The binder covers a mixed surface on phosphoglycolate phosphatase from Burkholderiales, where nonpolar side chains on helices lie beside loops bearing acidic and aromatic residues. Every structure here is computed, and each reported effect rests on a model's assessment of the interface rather than on measurement.

The target sequence is: MNSGHLPPLQACMLDLDGTLVDTMGDFVVVLGRVLGELGLPNVSPAFIEHTIGKGSEHLVRTTLVEAGGAPELFDRAWPLYQRIYAEVNGAHADVYPGVVEGLEWLRSRGVALAVMTNKPAAPARELVRRKGLAVYFAHIFGGDDFPKKKPDPLPLLKTCEALGTPPSATWMVGDSRNDAEAAHAAGCPLVLVTYGYNHGEDIRAVRALRHVDRLDQLNGAGPS

The starting binder, a 93-residue minibinder, is: NDIIKKFLKIFKAAKKKYKKKIKKNDDDDDEYDEMTQIFNQFANTFYRLKKVQKKLDDDDDDDDDDDDLEDLYEFLEKKFKRYLKLLRKLLKQ

Predicted structure:
Amino acid sequence: MNSGHLPPLQACMLDLDGTLVDTMGDFVVVLGRVLGELGLPNVSPAFIEHTIGKGSEHLVRTTLVEAGGAPELFDRAWPLYQRIYAEVNGAHADVYPGVVEGLEWLRSRGVALAVMTNKPAAPARELVRRKGLAVYFAHIFGGDDFPKKKPDPLPLLKTCEALGTPPSATWMVGDSRNDAEAAHAAGCPLVLVTYGYNHGEDIRAVRALRHVDRLDQLNGAGPS
Amino acid sequence: NDIIKKFLKIFKAAKKKYKKKIKKNDDDDDEYDEMTQIFNQFANTFYRLKKVQKKLDDDDDDDDDDDDLEDLYEFLEKKFKRYLKLLRKLLKQ
Repeated sequence: MNSGHLPPLQACMLDLDGTLVDTMGDFVVVLGRVLGELGLPNVSPAFIEHTIGKGSEHLVRTTLVEAGGAPELFDRAWPLYQRIYAEVNGAHADVYPGVVEGLEWLRSRGVALAVMTNKPAAPARELVRRKGLAVYFAHIFGGDDFPKKKPDPLPLLKTCEALGTPPSATWMVGDSRNDAEAAHAAGCPLVLVTYGYNHGEDIRAVRALRHVDRLDQLNGAGPS
Repeated sequence: NDIIKKFLKIFKAAKKKYKKKIKKNDDDDDEYDEMTQIFNQFANTFYRLKKVQKKLDDDDDDDDDDDDLEDLYEFLEKKFKRYLKLLRKLLKQ
């Protein structure tokens, strides 16, 4: 048992949307095109921000309902979403301030890094590549890499296995209760960023090892 | 474009006042912790607003995307104004 104040940090896995990359611009464009092709009204950016993080099927299904569409439209909406997302991916997305600095700090300490997201793996890998972040990560895992998604602990446990580190020394960095539940259940120390997509919750009220307003605050008194 | 320049001026003034306040920060003062949280949300919202404005100004021009990005801009603008109001209240004590 570690008797120190901070758990060991041998590796770190990080959520993508709302943690590393602000993807709201991509989602408003993609969902606007999907809804337009289906003859449905747009949904608000507030709705989209509230809905991101629980997987792309969930996003599409809930967007159809919000726009007043019949549930059966999902069979048309889903392949349309996938095609349009592949075209748009990264065009309107931006890396959050402090993310590159935070990743550099983790790497400089010899911390092994992975992405663990509910976003499908292919678009996740492409987004990370397009934003110049791929160099930091030993692994990039998406929501379809494993039989279950966050908040189930399974994808976090599998990521720990791939990194070769125990859960208790593999920190999870995320932006929502979804990440928190997965981390707590996996036994991973949790860091929550405050700037992401938290489904309208008070993210500071969600139990975590730390809350940070920028990723580079992981060191706080570090090189910046 | 004139609107984002106005927001930059507002942001810089608020940041200056915030930095002066935190120099006297007592680590146990919950009001200063809340002020820092609101300032960081304000700063992040301004960053996002600038990024969307830049995309709207881009002559690359798939105008179909511009309507959706304008809606996002309005959402972020409302957020910016809300955080500014909260921050100004906290700065007054």

The binder's second helix runs past target residues Asp22, Asp94, Pro97, Arg204 and Asp213, while its third meets Met24, Val28, Val29, Arg33 and Pro45. Mutations always refer to the binder. Each candidate is made from and compared with the incumbent, the best design so far.

What is the predicted consequence of Asn44→Asp/Leu72→Gly for target engagement? Probably much weaker engagement. Binder Asn44 rests against target Tyr195, and Leu72 against target Met24 and Val28, but the model cannot place the candidate reliably. Glycine removes a nonpolar side chain and tends to loosen helices, while aspartate adds a charge, so either could be responsible.

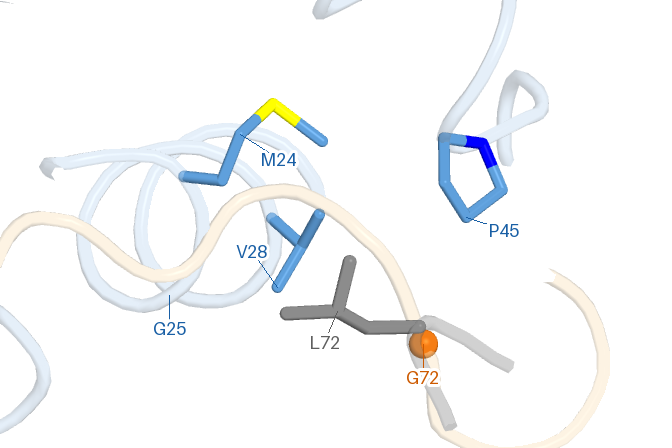
Leu72→Gly, overlaid on the incumbent's pose near target Met24 and Val28, with the old side chain gray, the new residue orange and target residues blue. Here and below, any dashes link polar atoms that lie close in one sampled model; some don't hold up in repeat predictions, and the text doesn't count them.

Is Thr36→Asn/Asp68→Tyr expected to make this a weaker binder? Not weaker; stronger, in fact, by prediction. Binder Asp68 touches target Val28 and Val29 and hydrogen-bonds to Asn42. Tyrosine lies against all three plus Gly32, and hydrogen-bonds to the Gly32 backbone. A ring plausibly suits the valines better than a charge does. Position 36 merely gives up a faint contact with target Asp213, though neither mutation is tested alone. Both enter the new incumbent.

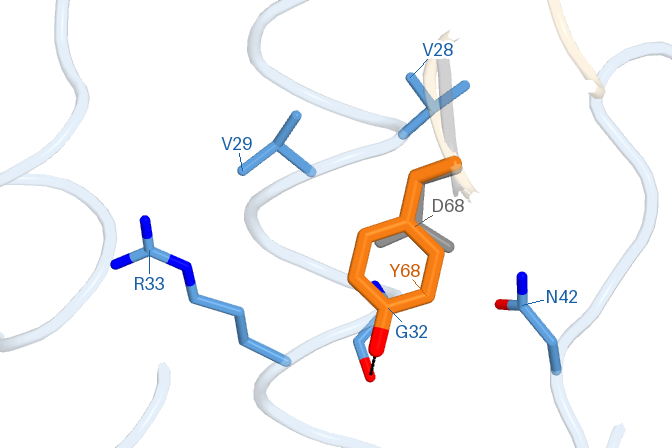
Asp68→Tyr beside target Val28, Val29, Gly32 and Asn42.

Does the Asp71→Asn/Phe75→Leu candidate outperform the incumbent in predicted binding? No, it underperforms. The binder settles differently: Asn71 keeps the contact with target Pro45 and adds a hydrogen bond to the Val43 backbone, but Leu75 meets Met24, whereas phenylalanine spans target Pro45, Ala46 and Glu49. Losing the broad ring may be what shifts the pose.

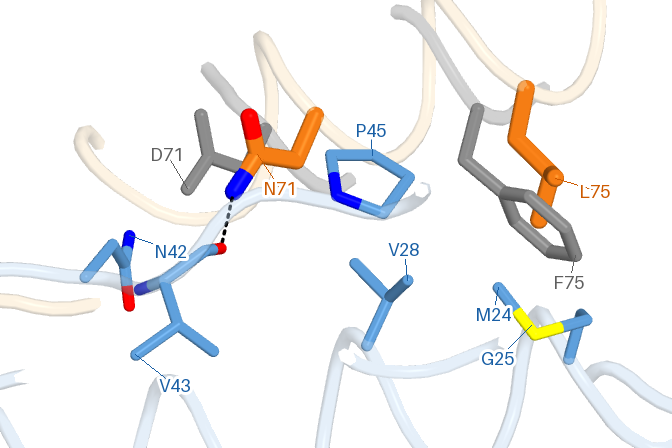
Asp71→Asn/Phe75→Leu near target Met24, Val43 and Pro45, with the old binder overlaid on the new pose.

Is Asn44→Ser/Tyr68→Ile likely to make the binder stickier toward the target? No, likely less sticky. Isoleucine still covers target Val28, Val29 and Gly32, but loses Asn42 and the backbone hydrogen bond. Ser44 lacks even asparagine's light contacts with target Pro97 and Tyr195, and other second-helix contacts reshuffle. Tyrosine's reach and hydroxyl may matter beyond its nonpolar bulk, although the paired mutation clouds that inference.

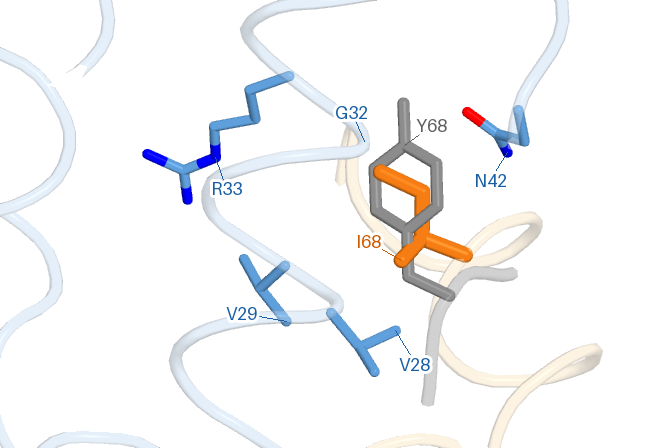
Tyr68→Ile beside target Val28, Val29, Gly32 and Asn42.

If Leu72→Lys went into the binder, would the modelled complex be more or less stable? Much less stable. The model finds no dependable arrangement for this candidate. Leucine sits against target Met24 and Val28, and these nonpolar neighbors would offer lysine's charge nothing in return for the water it sheds. As a lone mutation, this shows that position 72 is sensitive.

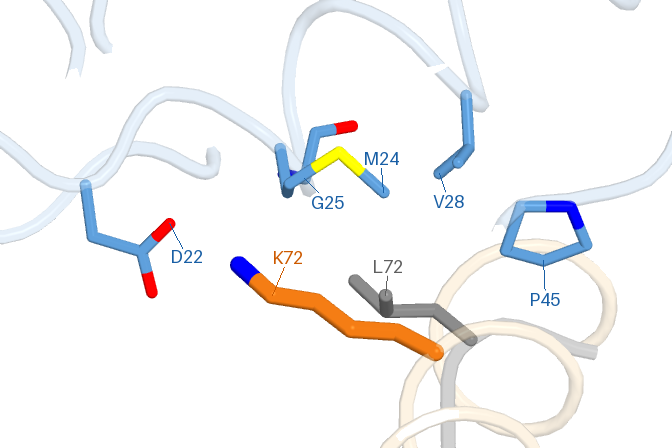
Leu72→Lys near target Met24 and Val28, overlaid on the incumbent's pose.

Is Arg48→Lys/Lys55→Glu a gain, a loss or neutral for predicted binding? A large loss. Binder Arg48 forms salt bridges with target Asp22 and Glu49; lysine touches Asp22 but makes neither bridge. Glu55 hydrogen-bonds to target His92, giving up Lys55's salt bridge with Asp94 and its hydrogen bond to the Ala91 backbone. Both mutations plausibly spoil the match to this acidic stretch.

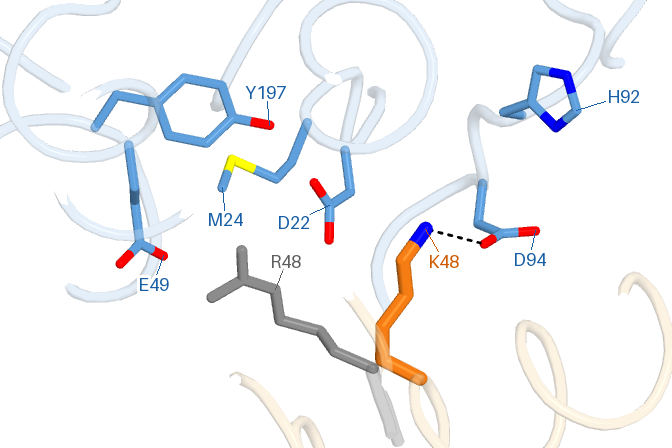
Arg48→Lys near target Asp22 and Glu49.

How is Leu69→Arg/Leu72→Met predicted to affect engagement? Probably much weaker engagement. Binder Leu69 lies against target Val29 and His92, whereas arginine only hydrogen-bonds to His92. Met72 keeps target Met24 but misses Val28, which binder Tyr68 also loses. The nonpolar core of the interface appears to thin, with neither mutation separately accountable.

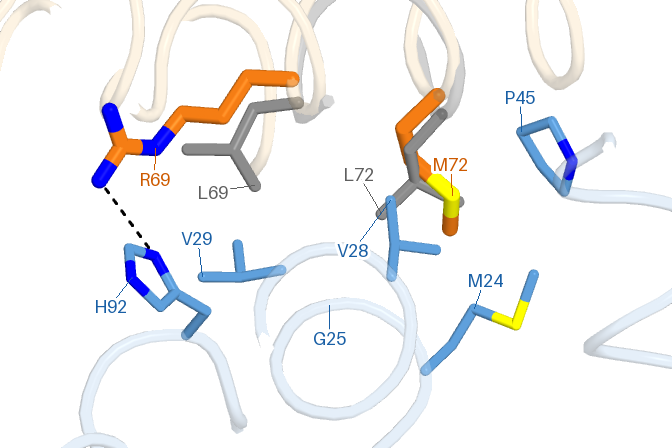
Leu69→Arg/Leu72→Met near target Met24, Val28, Val29 and His92.

Would Asn40→Gly/Tyr47→Leu make this a weaker binder in the model? Not weaker, just about equivalent. Gly40 gives up asparagine's hydrogen bond to target Asp213, while Leu47 takes over tyrosine's contact with target Pro97. That hydrogen bond seems dispensable, perhaps because water can replace it. The incumbent stays.

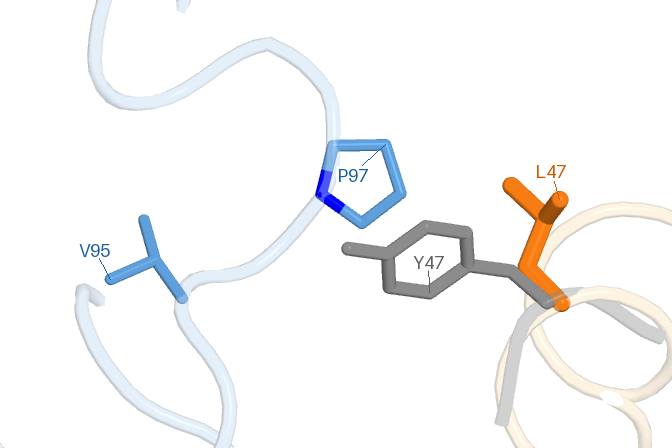
Tyr47→Leu beside target Val95 and Pro97.

Is the Arg48→Asn/Asp65→Glu candidate predicted to bind better than the incumbent? No, it underperforms by a wide margin. No trustworthy complex emerges. Asparagine is short and neutral, unable to reproduce arginine's bridges to target Asp22 and Glu49. Glutamate retains the charge with which binder Asp65 pairs with target Arg33, making position 48 the likelier, though unproven, cause.

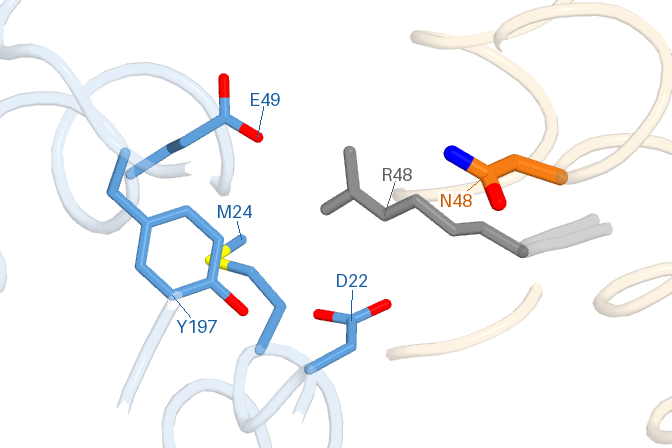
Arg48→Asn near target Asp22 and Glu49, overlaid on the incumbent's pose.

Is Leu69→Ser/Phe75→His likely to make the binder stickier? No, likely far less sticky. The binder moves: Ser69 leaves target Val29 and His92 for Asp213, and His75 leaves Pro45, Ala46 and Glu49 for Asp22, Tyr96 and Pro97, hydrogen-bonding to Asp22. Making both nonpolar side chains more polar may remove what holds the third helix in place.

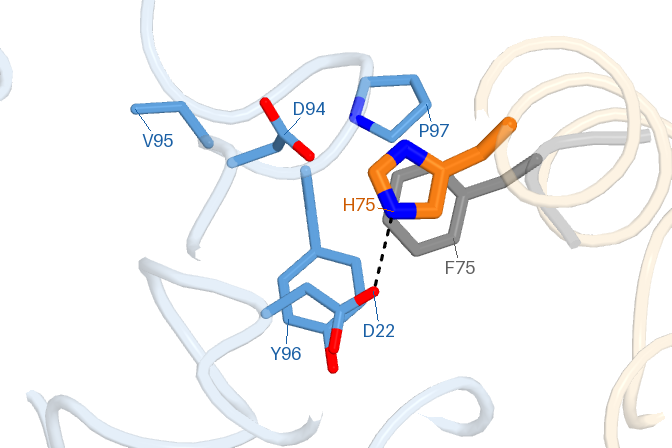
Phe75→His near target Asp22, Tyr96 and Pro97, with the old binder overlaid on the new pose.

With Tyr47→Leu/Leu72→Met, would the predicted complex be more or less stable? Much less stable. Leu47 only grazes target Pro97, yet Met72 retains both Met24 and Val28, and binder Lys51 gains a salt bridge to target Asp94. These contacts do not explain so large a drop. Since Leu47 appears in an earlier neutral candidate, suspicion falls on methionine, whose flexible chain may fit less well than branched leucine.

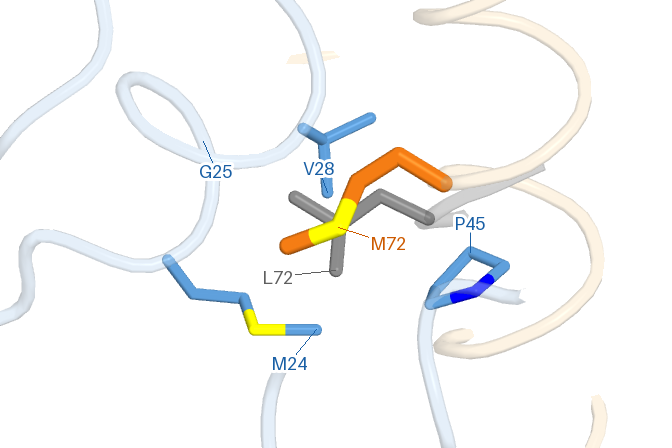
Leu72→Met beside target Met24 and Val28.

Does Asp65→Ile count as a gain, a loss or neutral for predicted binding? A gain. Aspartate touches target Val29 and forms a salt bridge with Arg33. Isoleucine rests against both, and binder Asp62 picks up a bridge to Arg33, though binder Leu69 loses target His92. The valine apparently gains a nonpolar partner while the arginine keeps an acidic one. This candidate becomes the incumbent.

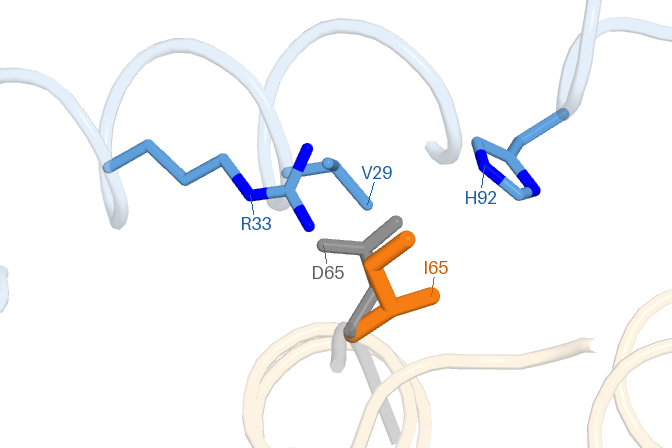
Asp65→Ile beside target Val29 and Arg33.

What consequence would you predict for engagement from Gln37→Thr? Probably no change in engagement. Like glutamine, Thr37 touches and hydrogen-bonds to target Arg204, and it adds a hydrogen bond to Asp213. The extra bond brings no evident benefit, suggesting that either polar side chain serves here. Gln37 is retained.

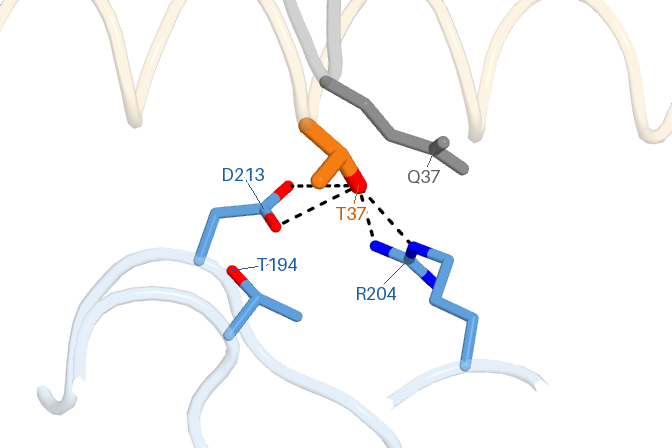
Gln37→Thr near target Arg204 and Asp213.

Might Ile65→Leu/Phe75→Ile make this a weaker binder? Yes, a much weaker binder by prediction. The model cannot settle on a placement. Leucine preserves the nonpolar character of Ile65, next to target Val29 and Arg33, while Ile75 removes the ring spanning target Pro45, Ala46 and Glu49. Every replacement of Phe75 so far accompanies a decline, but always alongside another mutation.

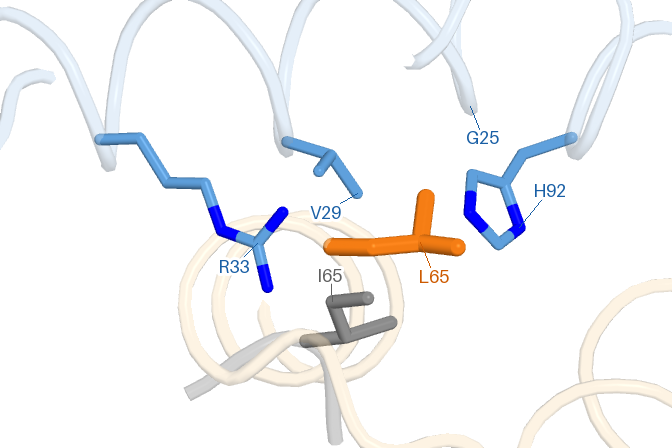
Ile65→Leu near target Val29 and Arg33, overlaid on the incumbent's pose.

Does the Asn44→Tyr candidate outperform the incumbent at modelled binding? No, they perform about alike. Asparagine only brushes target Tyr96, Pro97 and Tyr195; tyrosine presses against Asp22, Tyr96 and Pro97 and hydrogen-bonds to Asp22. However, binder Tyr47 loses Pro97, Asn40 loses its bond to Asp213, and Arg48 trades target Glu49 for Asp94. Gains and losses seem to cancel, and Asn44 stays.

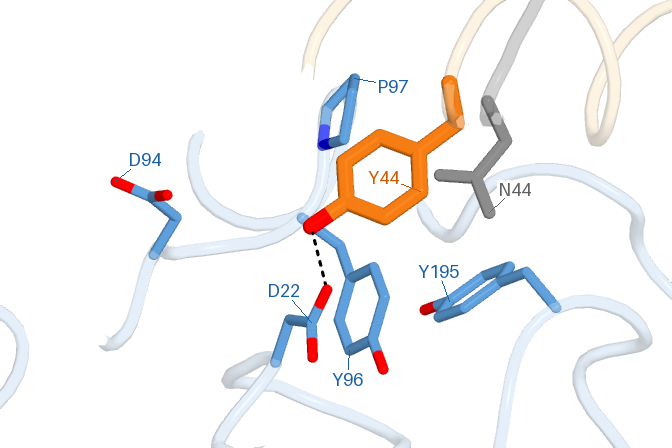
Asn44→Tyr near target Asp22, Tyr96 and Pro97.

Is Arg48→Met likely to leave the binder stickier toward the target? No, likely far less sticky. Methionine still touches target Asp22 but cannot form salt bridges with it or Glu49. This lone mutation shows the importance of Arg48. Together with the lysine and asparagine candidates, it suggests that arginine's broad, charged tip is what engages two acids at once.

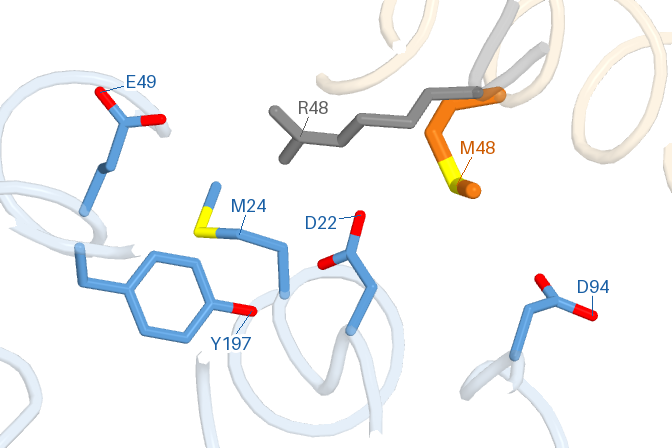
Arg48→Met near target Asp22 and Glu49.

If Leu72→Tyr went in, would the computed complex be more or less stable? Less stable. Tyrosine keeps target Met24 and Val28 and adds Gly25, and binder Tyr68 reaches target Arg33, but binder Asp71 loses target Pro45. The larger ring may crowd a site that fits leucine, so touching more of the target need not help.

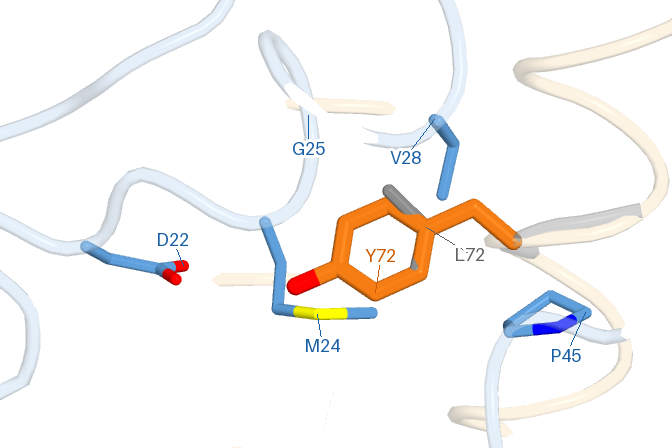
Leu72→Tyr beside target Met24, Gly25 and Val28.

The best design overall carries Thr36→Asn/Asp65→Ile/Asp68→Tyr. It is predicted to bind far better than the starting binder, with a confidently modelled interface.

Its sequence is: NDIIKKFLKIFKAAKKKYKKKIKKNDDDDDEYDEMNQIFNQFANTFYRLKKVQKKLDDDDDDDDIDDYLEDLYEFLEKKFKRYLKLLRKLLKQ

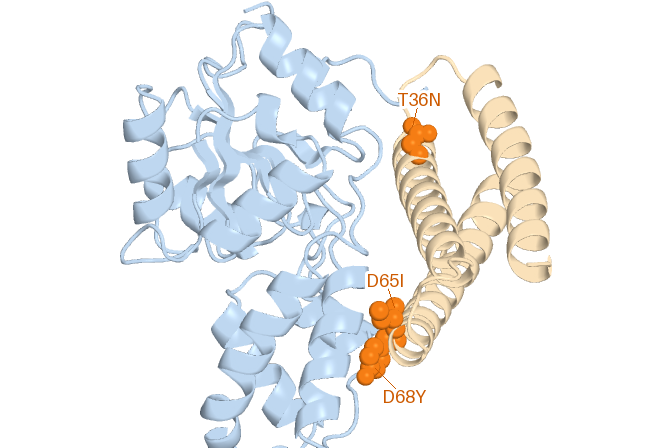
The final complex, with the target pale blue, the binder pale orange and side chains that differ from the start as orange spheres.

The predictions favor a binder whose third helix covers the target's nonpolar patch with well-fitted side chains. That means leucine at 72 against target Met24 and Val28, and isoleucine at 65 against Val29 and Arg33, with nearby binder acids Asp62 and Asp64 pairing with that arginine. On evidence from paired mutations, they also favor tyrosine at 68 reaching the target's Gly32 backbone, leucine at 69 on Val29, and phenylalanine at 75 across Pro45, Ala46 and Glu49.

On the second helix, the predictions favor arginine at 48 to bridge target Asp22 and Glu49 and, less certainly, lysine at 55 near target His92 and Asp94. Binder positions 37, 40, 44 and 47 appear more forgiving, and extra hydrogen bonds at 37 or 44 bring no predicted gain. The changes to avoid are putting charge against the nonpolar patch, altering the size or shape of Leu72, removing the Phe75 ring and replacing Arg48, even with a side chain of the same charge.